Client: My target is a cytidyltransferase-like domain-containing protein from a Flavobacteriales bacterium, and my binder is a nanobody, numbered sequentially along its chain.

Target sequence: MKEGEDKTAVFSFGRMNPPTTGHGKLIKKVMSVAKKVGGIPMIYPSKTEDKKKNPLTYKTKVEVLTDVFGDVINTNTNIKTPFDVLEYLNKKKFSKVVFVVGSDRVAEFQKNMSKFVESDLENIKDFSVVSAGDRDPDAEGVKGISGSKMREYVKKDKFKKFTVGLMTNNSKLAKKVFKELQKRMK

Starting design: QVQLVESGGGLVQAGGSLKVSCAASGRSFRFLDVAWFRQAPGKEREFVSGILHDGRTEYADSVKGRFTISRDNTKNTVSLQMDSLKPEDTAVYYCAAAYMSLYGDLDESEMKYWGQGTQVTVSS

Predicted complex (target, then binder):
Amino acid sequence: MKEGEDKTAVFSFGRMNPPTTGHGKLIKKVMSVAKKVGGIPMIYPSKTEDKKKNPLTYKTKVEVLTDVFGDVINTNTNIKTPFDVLEYLNKKKFSKVVFVVGSDRVAEFQKNMSKFVESDLENIKDFSVVSAGDRDPDAEGVKGISGSKMREYVKKDKFKKFTVGLMTNNSKLAKKVFKELQKRMK
Amino acid sequence: QVQLVESGGGLVQAGGSLKVSCAASGRSFRFLDVAWFRQAPGKEREFVSGILHDGRTEYADSVKGRFTISRDNTKNTVSLQMDSLKPEDTAVYYCAAAYMSLYGDLDESEMKYWGQGTQVTVSS
């Protein structure tokens, strides 16, 4: 095996509908862990679209994310769950993978994803799950601004409050996101 | 890659019972969240019941108390026991799955793999 096939991926996954300041903190943690372990930081936003928890289109979600975090944002049409990321990274022959996740998710994902790597994935040799320090920003009852709270602000037509919690400070993009959410949640 | 095959559909009288099963191919069944959806003619497909990889279950209000979902990880199957059937339960029943989600969602939009469906007909 050549040195290029021993790459380390450090990733996270989220609904990010819309991307919030809480997701921004998670992404920065992924970048910090990646620097520490000499890995490639990767963020995979969910491809899922619906009127309930995923009303923002994937295209607009990625536009917001890449405006702020650039190449750390990875796009793939087949990613709906963190297990899909593992399959993708295995296909790309990453040998070491670190999943950064909200503290409330670490134990379950460590247990199940380790078994999946051992049983189903031939190229990933080293897998671990690391706490982001806080609960997942898409979880119910998360402290601060959550995706569900942001969608509530849209339903109540509270643009100013919405912009405070939105990942981007770009006012044109903030208006685009707000209007799209208003239209798609009807 | 996961393939799902439903079985057990058929014709039954109102008040009767029927069991539909979903068999999954592959080694990864224990990591799947699985749900049943149904679609009656001219209607939108709707959630019926689901079972997460860890055994937690959910039911649509219209079937609570009448339907029971279960899974068997040794046989790679999910079963839906349907009791006290009504004519409005008549539909094609679809099995759907995705690897365990970060948030435990069983919504149709979260499903990645789909079976071909099995017809359930409840006569009055």
């Amino acid at each position: 095996m050549k040195e290029g096939e021993d790459k380390t991926a450090v990733f996270s996954f989220g609904r990010m509908n819309p991307p919030t300041t809480g997701h921004g903190k998670l992404i920065k943690k992924v970048m910090s862990v990646a620097k520490k372990v000499g890995g490639i930081p990767m963020i995979y936003p969910s491809k899922t679209e619906d009127k309930k928890k995923n009303p923002l289109t994937y295209k607009t979600k990625v536009e917001v994310l890449t405006d702020v975090f650039g190449d750390v944002i990875n796009t793939n049409t087949n990613i709906k769950t963190p297990f899909d990321v593992l399959e993708y990274l295995n296909k790309k022959k990453f040998s070491k993978v670190v999943f950064v996740v909200g503290s409330d998710r670490v134990a379950e994902f460590q247990k199940n994803m380790s078994k999946f790597v051992e049983s189903d994935l031939e190229n990933i040799k080293d897998f671990s799950v690391v706490s982001a320090g806080d609960r997942d920003p898409d979880a119910e009852g998360v402290k601060g601004i959550s995706g569900s709270k942001m969608r509530e602000y849209v339903k109540k037509d509270k643009f100013k409050k919405f912009t405070v919690g939105l990942m981007t400070n770009n006012s044109k993009l903030a208006k685009k996101v707000f209007k799209e959410l208003q239209k798609r949640m009807k | 890659q996961v393939q799902l095959v439903e079985s057990g559909g058929g014709l039954v009288q109102a008040g009767g019972s029927l069991k539909v099963s979903c068999a999954a191919s592959g080694r990864s069944f224990r990591f799947l969240d699985v749900a049943w959806f149904r679609q009656a003619p001219g209607k939108e497909r709707e959630f019926v019941s689901g079972i997460l990889h860890d055994g937690r279950t959910e039911y649509a209000d219209s079937v609570k108390g009448r339907f029971t979902i279960s899974r068997d990880n040794t046989k790679n199957t999910v079963s839906l026991q349907m009791d006290s059937l009504k004519p409005e339960d008549t539909a094609v029943y679809y099995c759907a799955a995705a690897y365990m989600s970060l948030y435990g969602d069983l919504d149709e939009s979260e499903m990645k793999y789909w079976g071909q469906g099995t017809q359930v007909t409840v006569s009055s």

How does the nanobody sit?

Consultant: All the structures and binding effects here are computed, not measured. CDR3 makes most of the contacts. Its Tyr99, Met100 and Leu102, along with Phe31 in CDR1, cover a patch that includes the target's Phe13, Phe83, Phe109 and Phe116. Further along CDR3, acidic residues meet the target's Arg15 and a polar loop around Thr48 and Asp50. CDR2 lies near the target's Glu108.

Client: What happens with Ser109 to Asp, in CDR3?

Consultant: This variant is predicted to bind worse. Serine hydrogen-bonds to the target's Asp50. Aspartate gains contact with the target's Thr48 but loses that bond and puts one negative charge beside another, a likely cost.

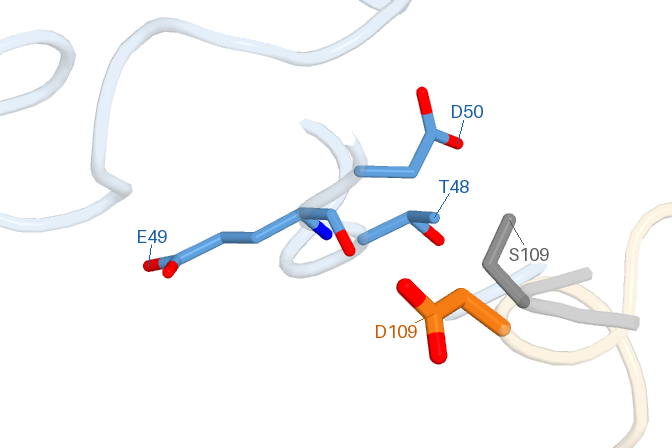
Ser109 to Asp near Thr48, Glu49 and Asp50, with the old side chain gray, the new one orange and target residues blue. Dashes in these pictures mark polar contacts in a single prediction; the discussion ignores those that don't recur across predictions.

Client: And Asp107 to Pro, in the same loop?

Consultant: Predicted binding is about the same. Aspartate forms a salt bridge with the target's Lys52 but sits near its Asp50. Proline removes both attraction and repulsion, which may cancel out.

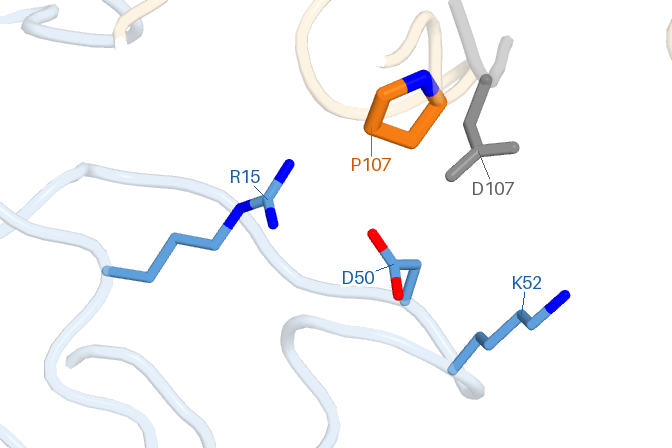
Asp107 to Pro, with the target's Arg15, Asp50 and Lys52.

Client: What about Tyr103 to Phe, also in CDR3?

Consultant: The score hardly moves. Without the hydroxyl, hydrogen bonds to the target's Asp136 and Asp138 disappear, but the ring still rests against both and trades Arg15 for Arg105 and Ala139. Ring packing seems to be enough here.

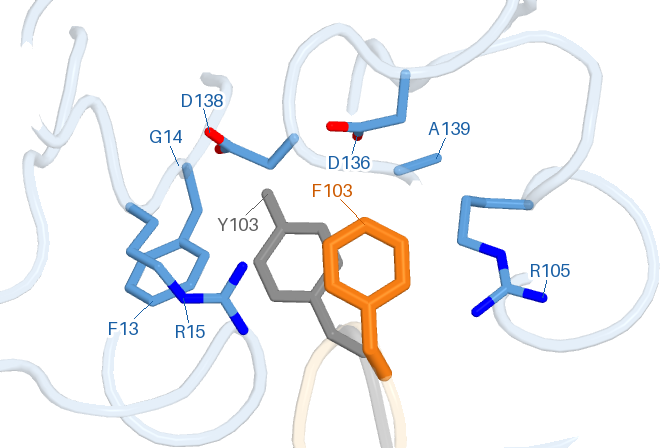
Tyr103 to Phe among the target's Arg15, Arg105, Asp136 and Asp138.

Client: Suppose CDR3 takes both Tyr99 to Thr and Asp107 to Ser?

Consultant: The modelled interaction stays about as strong. Threonine gives up tyrosine's contacts with the target's Glu87 and Phe116, keeps Phe83 and gains a backbone hydrogen bond to Thr81. Serine makes no lasting contact. One replacement could be masking the other's effect.

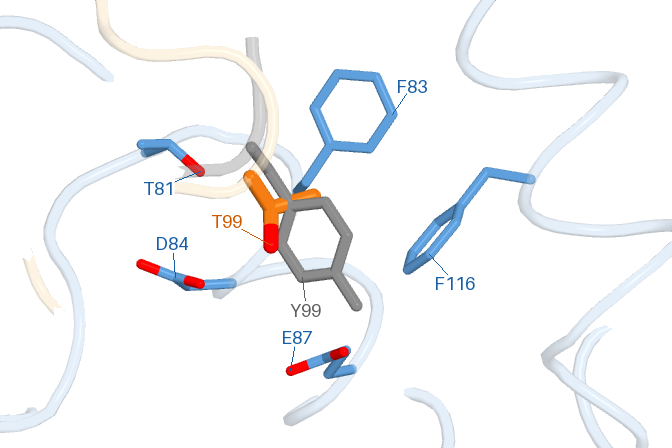
Tyr99 to Thr near the target's Thr81, Phe83, Glu87 and Phe116.

Client: How does Ser109 to Ile fare?

Consultant: It is expected to hurt. Isoleucine leans on the target's Thr48 but cannot hydrogen-bond to Asp50. As with aspartate here, the binder's Glu110 also loses its bond to the target's Asn54. Both results suggest that a small hydroxyl suits this spot.

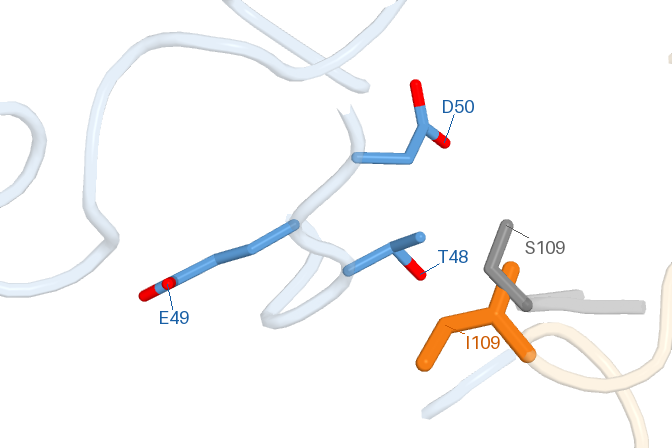
Ser109 to Ile beside the target's Thr48, Glu49 and Asp50.

Client: In CDR1, what does Ser28 to Thr do?

Consultant: It leaves predicted binding much as it was. Serine's hydrogen bond to the target's Asp120 gives way to packing against Asp120 and Phe116, apparently an even exchange.

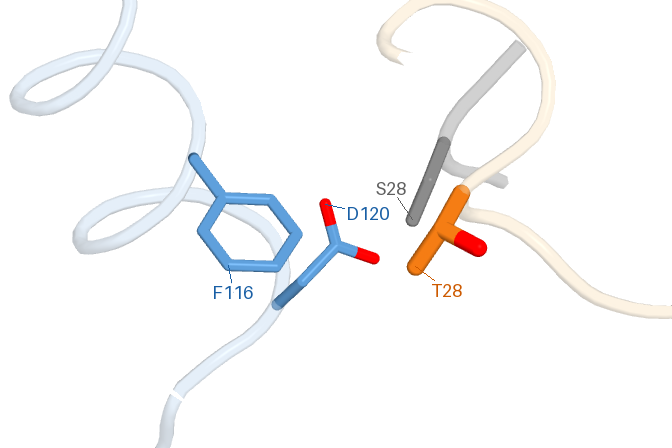
Ser28 to Thr, with the target's Phe116 and Asp120.

Client: And His53 to Lys, in CDR2?

Consultant: That variant is far inferior by the score. Histidine only grazes the target's Glu108 and Asn112, while lysine hydrogen-bonds to Asn112. The binder's Glu110 loses contacts with the target's Thr48 and Asn54, but the contacts do not readily explain so large a drop.

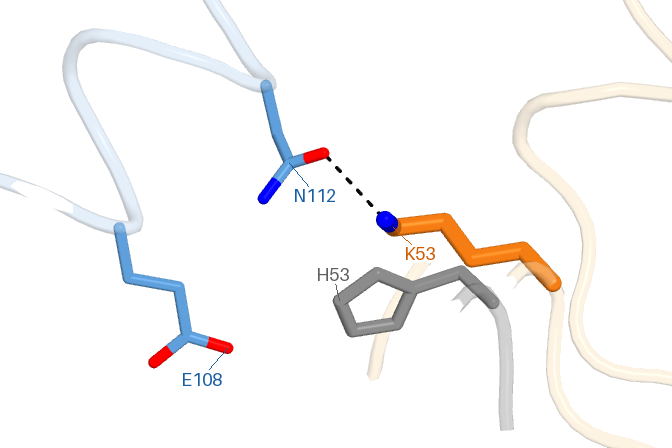
His53 to Lys near the target's Glu108 and Asn112.

Client: What about Met100 to Leu with Ser101 to Leu, in CDR3?

Consultant: The modelled interaction gets much weaker. Methionine reaches the target's Phe83, Glu108, Phe109 and Asn112, whereas leucine keeps only Phe83 and Asn112. Leu101 loses serine's faint contacts, and the binder's Tyr99 loses its hydrogen bond to the target's Glu87. Branched side chains may fit poorly here, though neither replacement can be blamed alone.

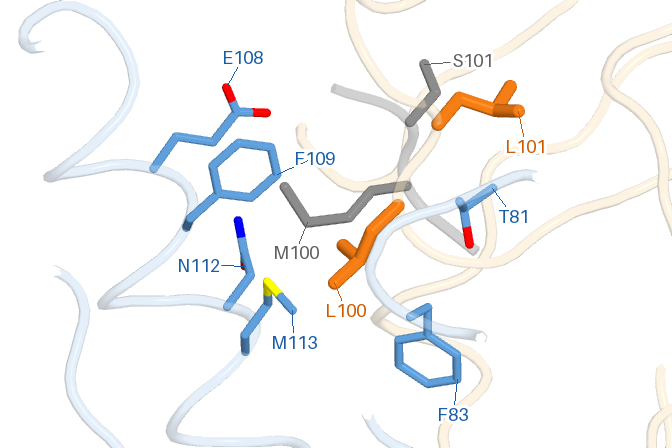
Met100 to Leu and Ser101 to Leu, with the target's Thr81, Phe83, Glu108, Phe109 and Asn112.

Client: Does Asp54 to Asn in CDR2 matter?

Consultant: It makes little predicted difference. Asparagine removes a negative charge near the target's Glu108 and forms no steady contact, so that repulsion is probably minor.

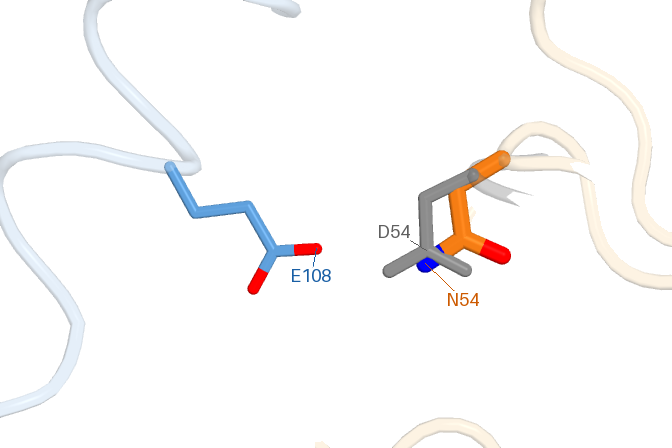
Asp54 to Asn, with the target's Glu108.

Client: What of Ala98 to Arg, near the start of CDR3?

Consultant: It is predicted to improve binding, and this variant becomes the working design. Alanine has no steady contact, and arginine merely brushes the target's Thr81, so the contacts leave the gain unexplained. Positive charge may suit the nearby acidic surface, or arginine may support the loop's shape.

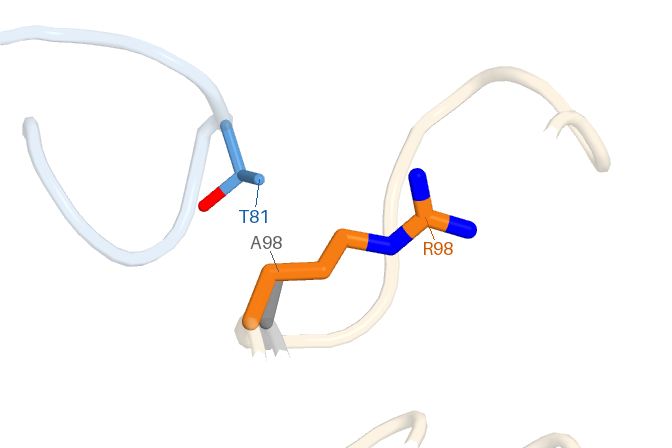
Ala98 to Arg beside the target's Thr81.

Client: With Arg98 present, how does Asp107 to Pro do?

Consultant: Now it is expected to help, and it joins the working design. In this setting aspartate sits near the target's Asp50 without the Lys52 salt bridge, so there may be less to lose. Proline removes the repulsion and rests on the target's Thr48. The binder's Ser109 switches from the target's Asp50 to the backbone of Glu49. A replacement's value can depend on the rest of the loop.

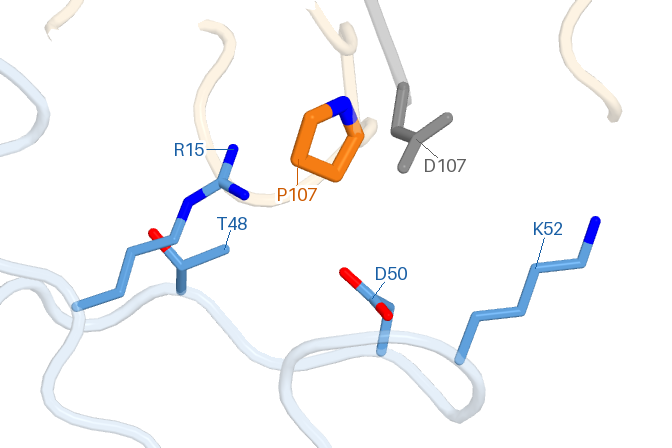
Asp107 to Pro among the target's Arg15, Thr48, Asp50 and Lys52.

Client: What about Ser28 to Glu together with Ser101 to Gly?

Consultant: The pair is level with the working design by the score. Both serines touch the target only lightly, as does glycine. Glutamate brings like charge near the target's Asp120, while the binder's Arg56 gains a possibly offsetting salt bridge to the target's Glu108.

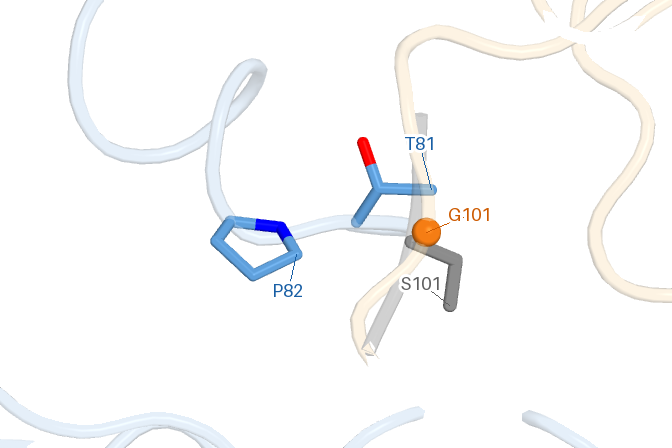
Ser101 to Gly near the target's Thr81 and Pro82.

Client: And Arg27 to Asn in CDR1, with Leu102 to Gln in CDR3?

Consultant: Predicted binding is essentially unchanged. Asparagine loses arginine's bonds to the target's Ser119 and Asp120. Glutamine drops leucine's contact with the target's Pro82, but still lies against Phe13, Arg105 and Phe109 and adds a hydrogen bond to the Phe13 backbone. The pocket seems to accept a polar group that finds a partner.

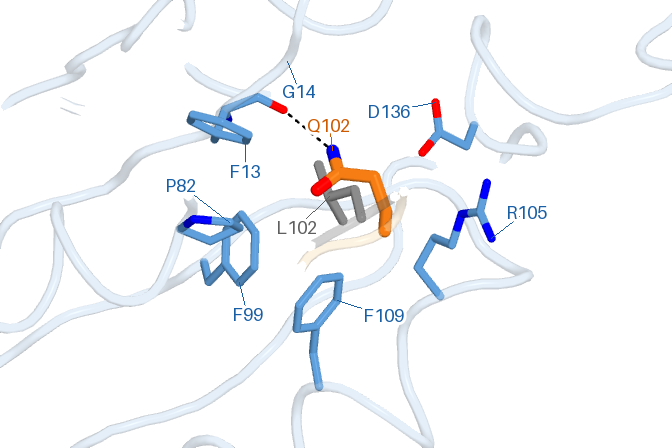
Leu102 to Gln among the target's Phe13, Pro82, Arg105 and Phe109.

Client: How about Met100 to Gln plus Glu110 to Asp?

Consultant: This variant is predicted to bind better, and both replacements enter the working design. Glutamine, unbranched near the backbone like methionine, keeps the packing on the target's Phe83 and Phe109. It adds hydrogen bonds to Glu108 and Asn112, and a backbone bond to Thr81. The shorter Asp110 retains the salt bridge to the target's Arg15 and the hydrogen bond to Thr48. Glutamine's new bonds are a plausible cause, but neither replacement appears alone.

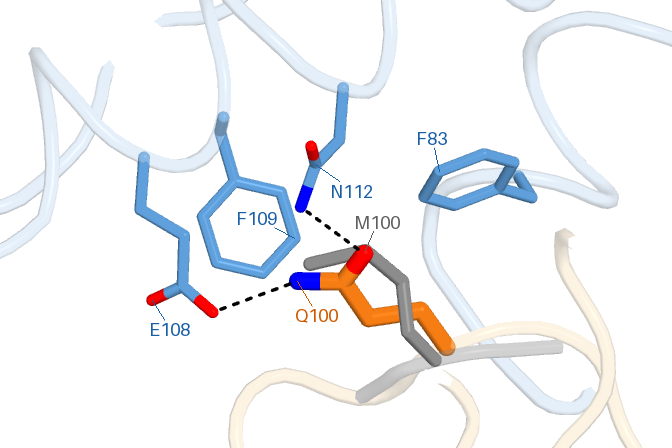
Met100 to Gln, with the target's Phe83, Glu108, Phe109 and Asn112.

Client: What does Asp105 to Trp do in CDR3?

Consultant: It is predicted to impair binding. Tryptophan lies against the target's Arg15 and Lys53 but gives up aspartate's salt bridge to Arg15, and the binder's Tyr103 loses its bond to that arginine's backbone. Bulk appears a poor substitute for charge pairing here.

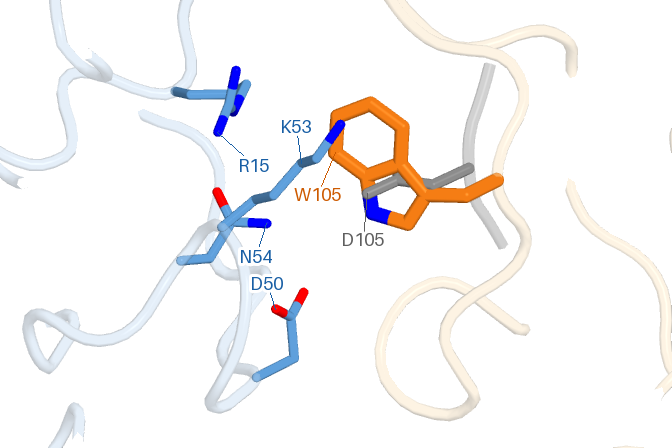
Asp105 to Trp near the target's Arg15, Asp50 and Lys53.

Client: And Arg30 to Gln, in CDR1?

Consultant: The modelled interaction holds steady. Arginine only skims the target's Lys115 and Ser119, and glutamine makes no lasting contact, so little seems to be at stake.

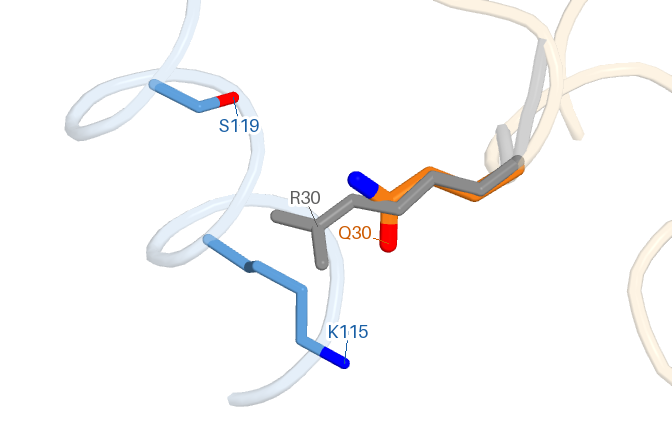
Arg30 to Gln, with the target's Lys115 and Ser119.

Client: What happens with Arg98 to Glu?

Consultant: The variant is predicted to bind far worse. Both side chains rest on the target's Thr81 in this setting, but glutamate puts negative charge near its Asp84, and the binder's Gln100 loses its backbone bond to Thr81. Together with the alanine comparison, this suggests that positive charge suits position 98, despite the target's nearby Arg15.

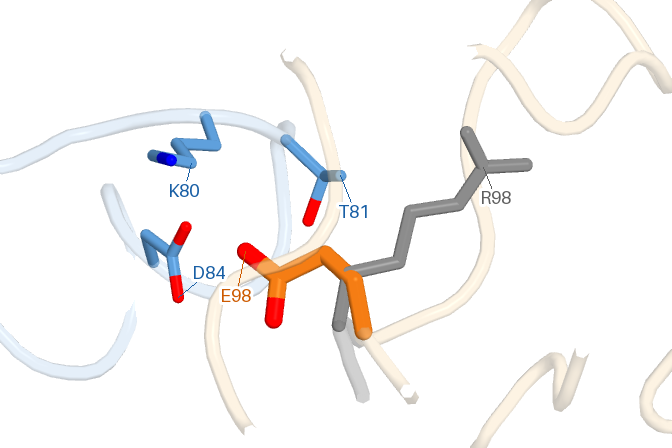
Arg98 to Glu near the target's Lys80, Thr81 and Asp84.

Client: What about Phe31 to Leu, in CDR1?

Consultant: No real change in binding is predicted. Leucine keeps the target's Phe116 and picks up Asn112, while losing Phe83 and Lys115. A smaller hydrophobic side chain seems adequate.

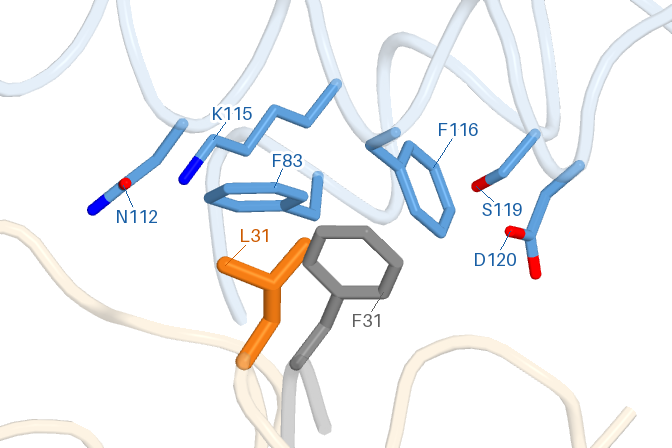
Phe31 to Leu among the target's Phe83, Asn112, Lys115 and Phe116.

Client: Which design is best overall?

Consultant: The one carrying Ala98 to Arg, Met100 to Gln, Asp107 to Pro and Glu110 to Asp. It is far superior to the start by the score, and its interface is predicted with confidence.

Final design: QVQLVESGGGLVQAGGSLKVSCAASGRSFRFLDVAWFRQAPGKEREFVSGILHDGRTEYADSVKGRFTISRDNTKNTVSLQMDSLKPEDTAVYYCAARYQSLYGDLPESDMKYWGQGTQVTVSS

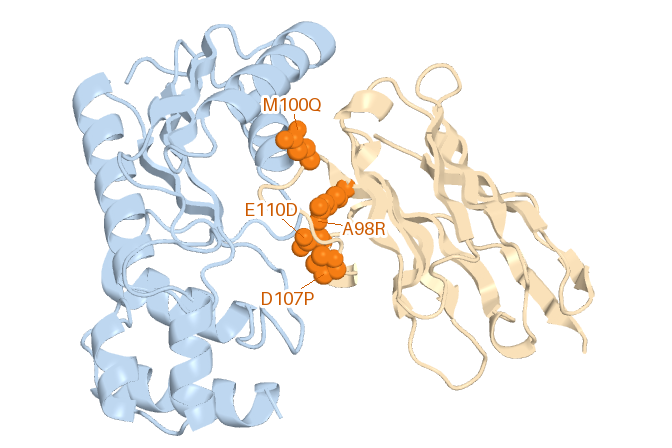
The final complex, with the target pale blue, the binder pale orange and side chains that differ from the start as orange spheres.

Client: So what does this target want from a binder?

Consultant: The predictions favor an interface carried by CDR3. The binder's Phe31, Tyr99 and Leu102 cover the target's aromatic patch, and Tyr103 lies by its Asp138, though each tolerates some change. At position 100 they favor a flexible side chain such as glutamine, which packs on the target's phenylalanines while bonding to Glu108 and Asn112. They also favor arginine at 98, acidic residues at 105 and 110 facing the target's Arg15, and a small serine at 109. With Arg98 present, proline at 107 suits the target's Thr48.

They argue against glutamate at 98, lysine at 53, tryptophan at 105, aspartate or isoleucine at 109, and paired leucines at 100 and 101. The binder's peripheral positions 28, 30 and 54 appear more forgiving.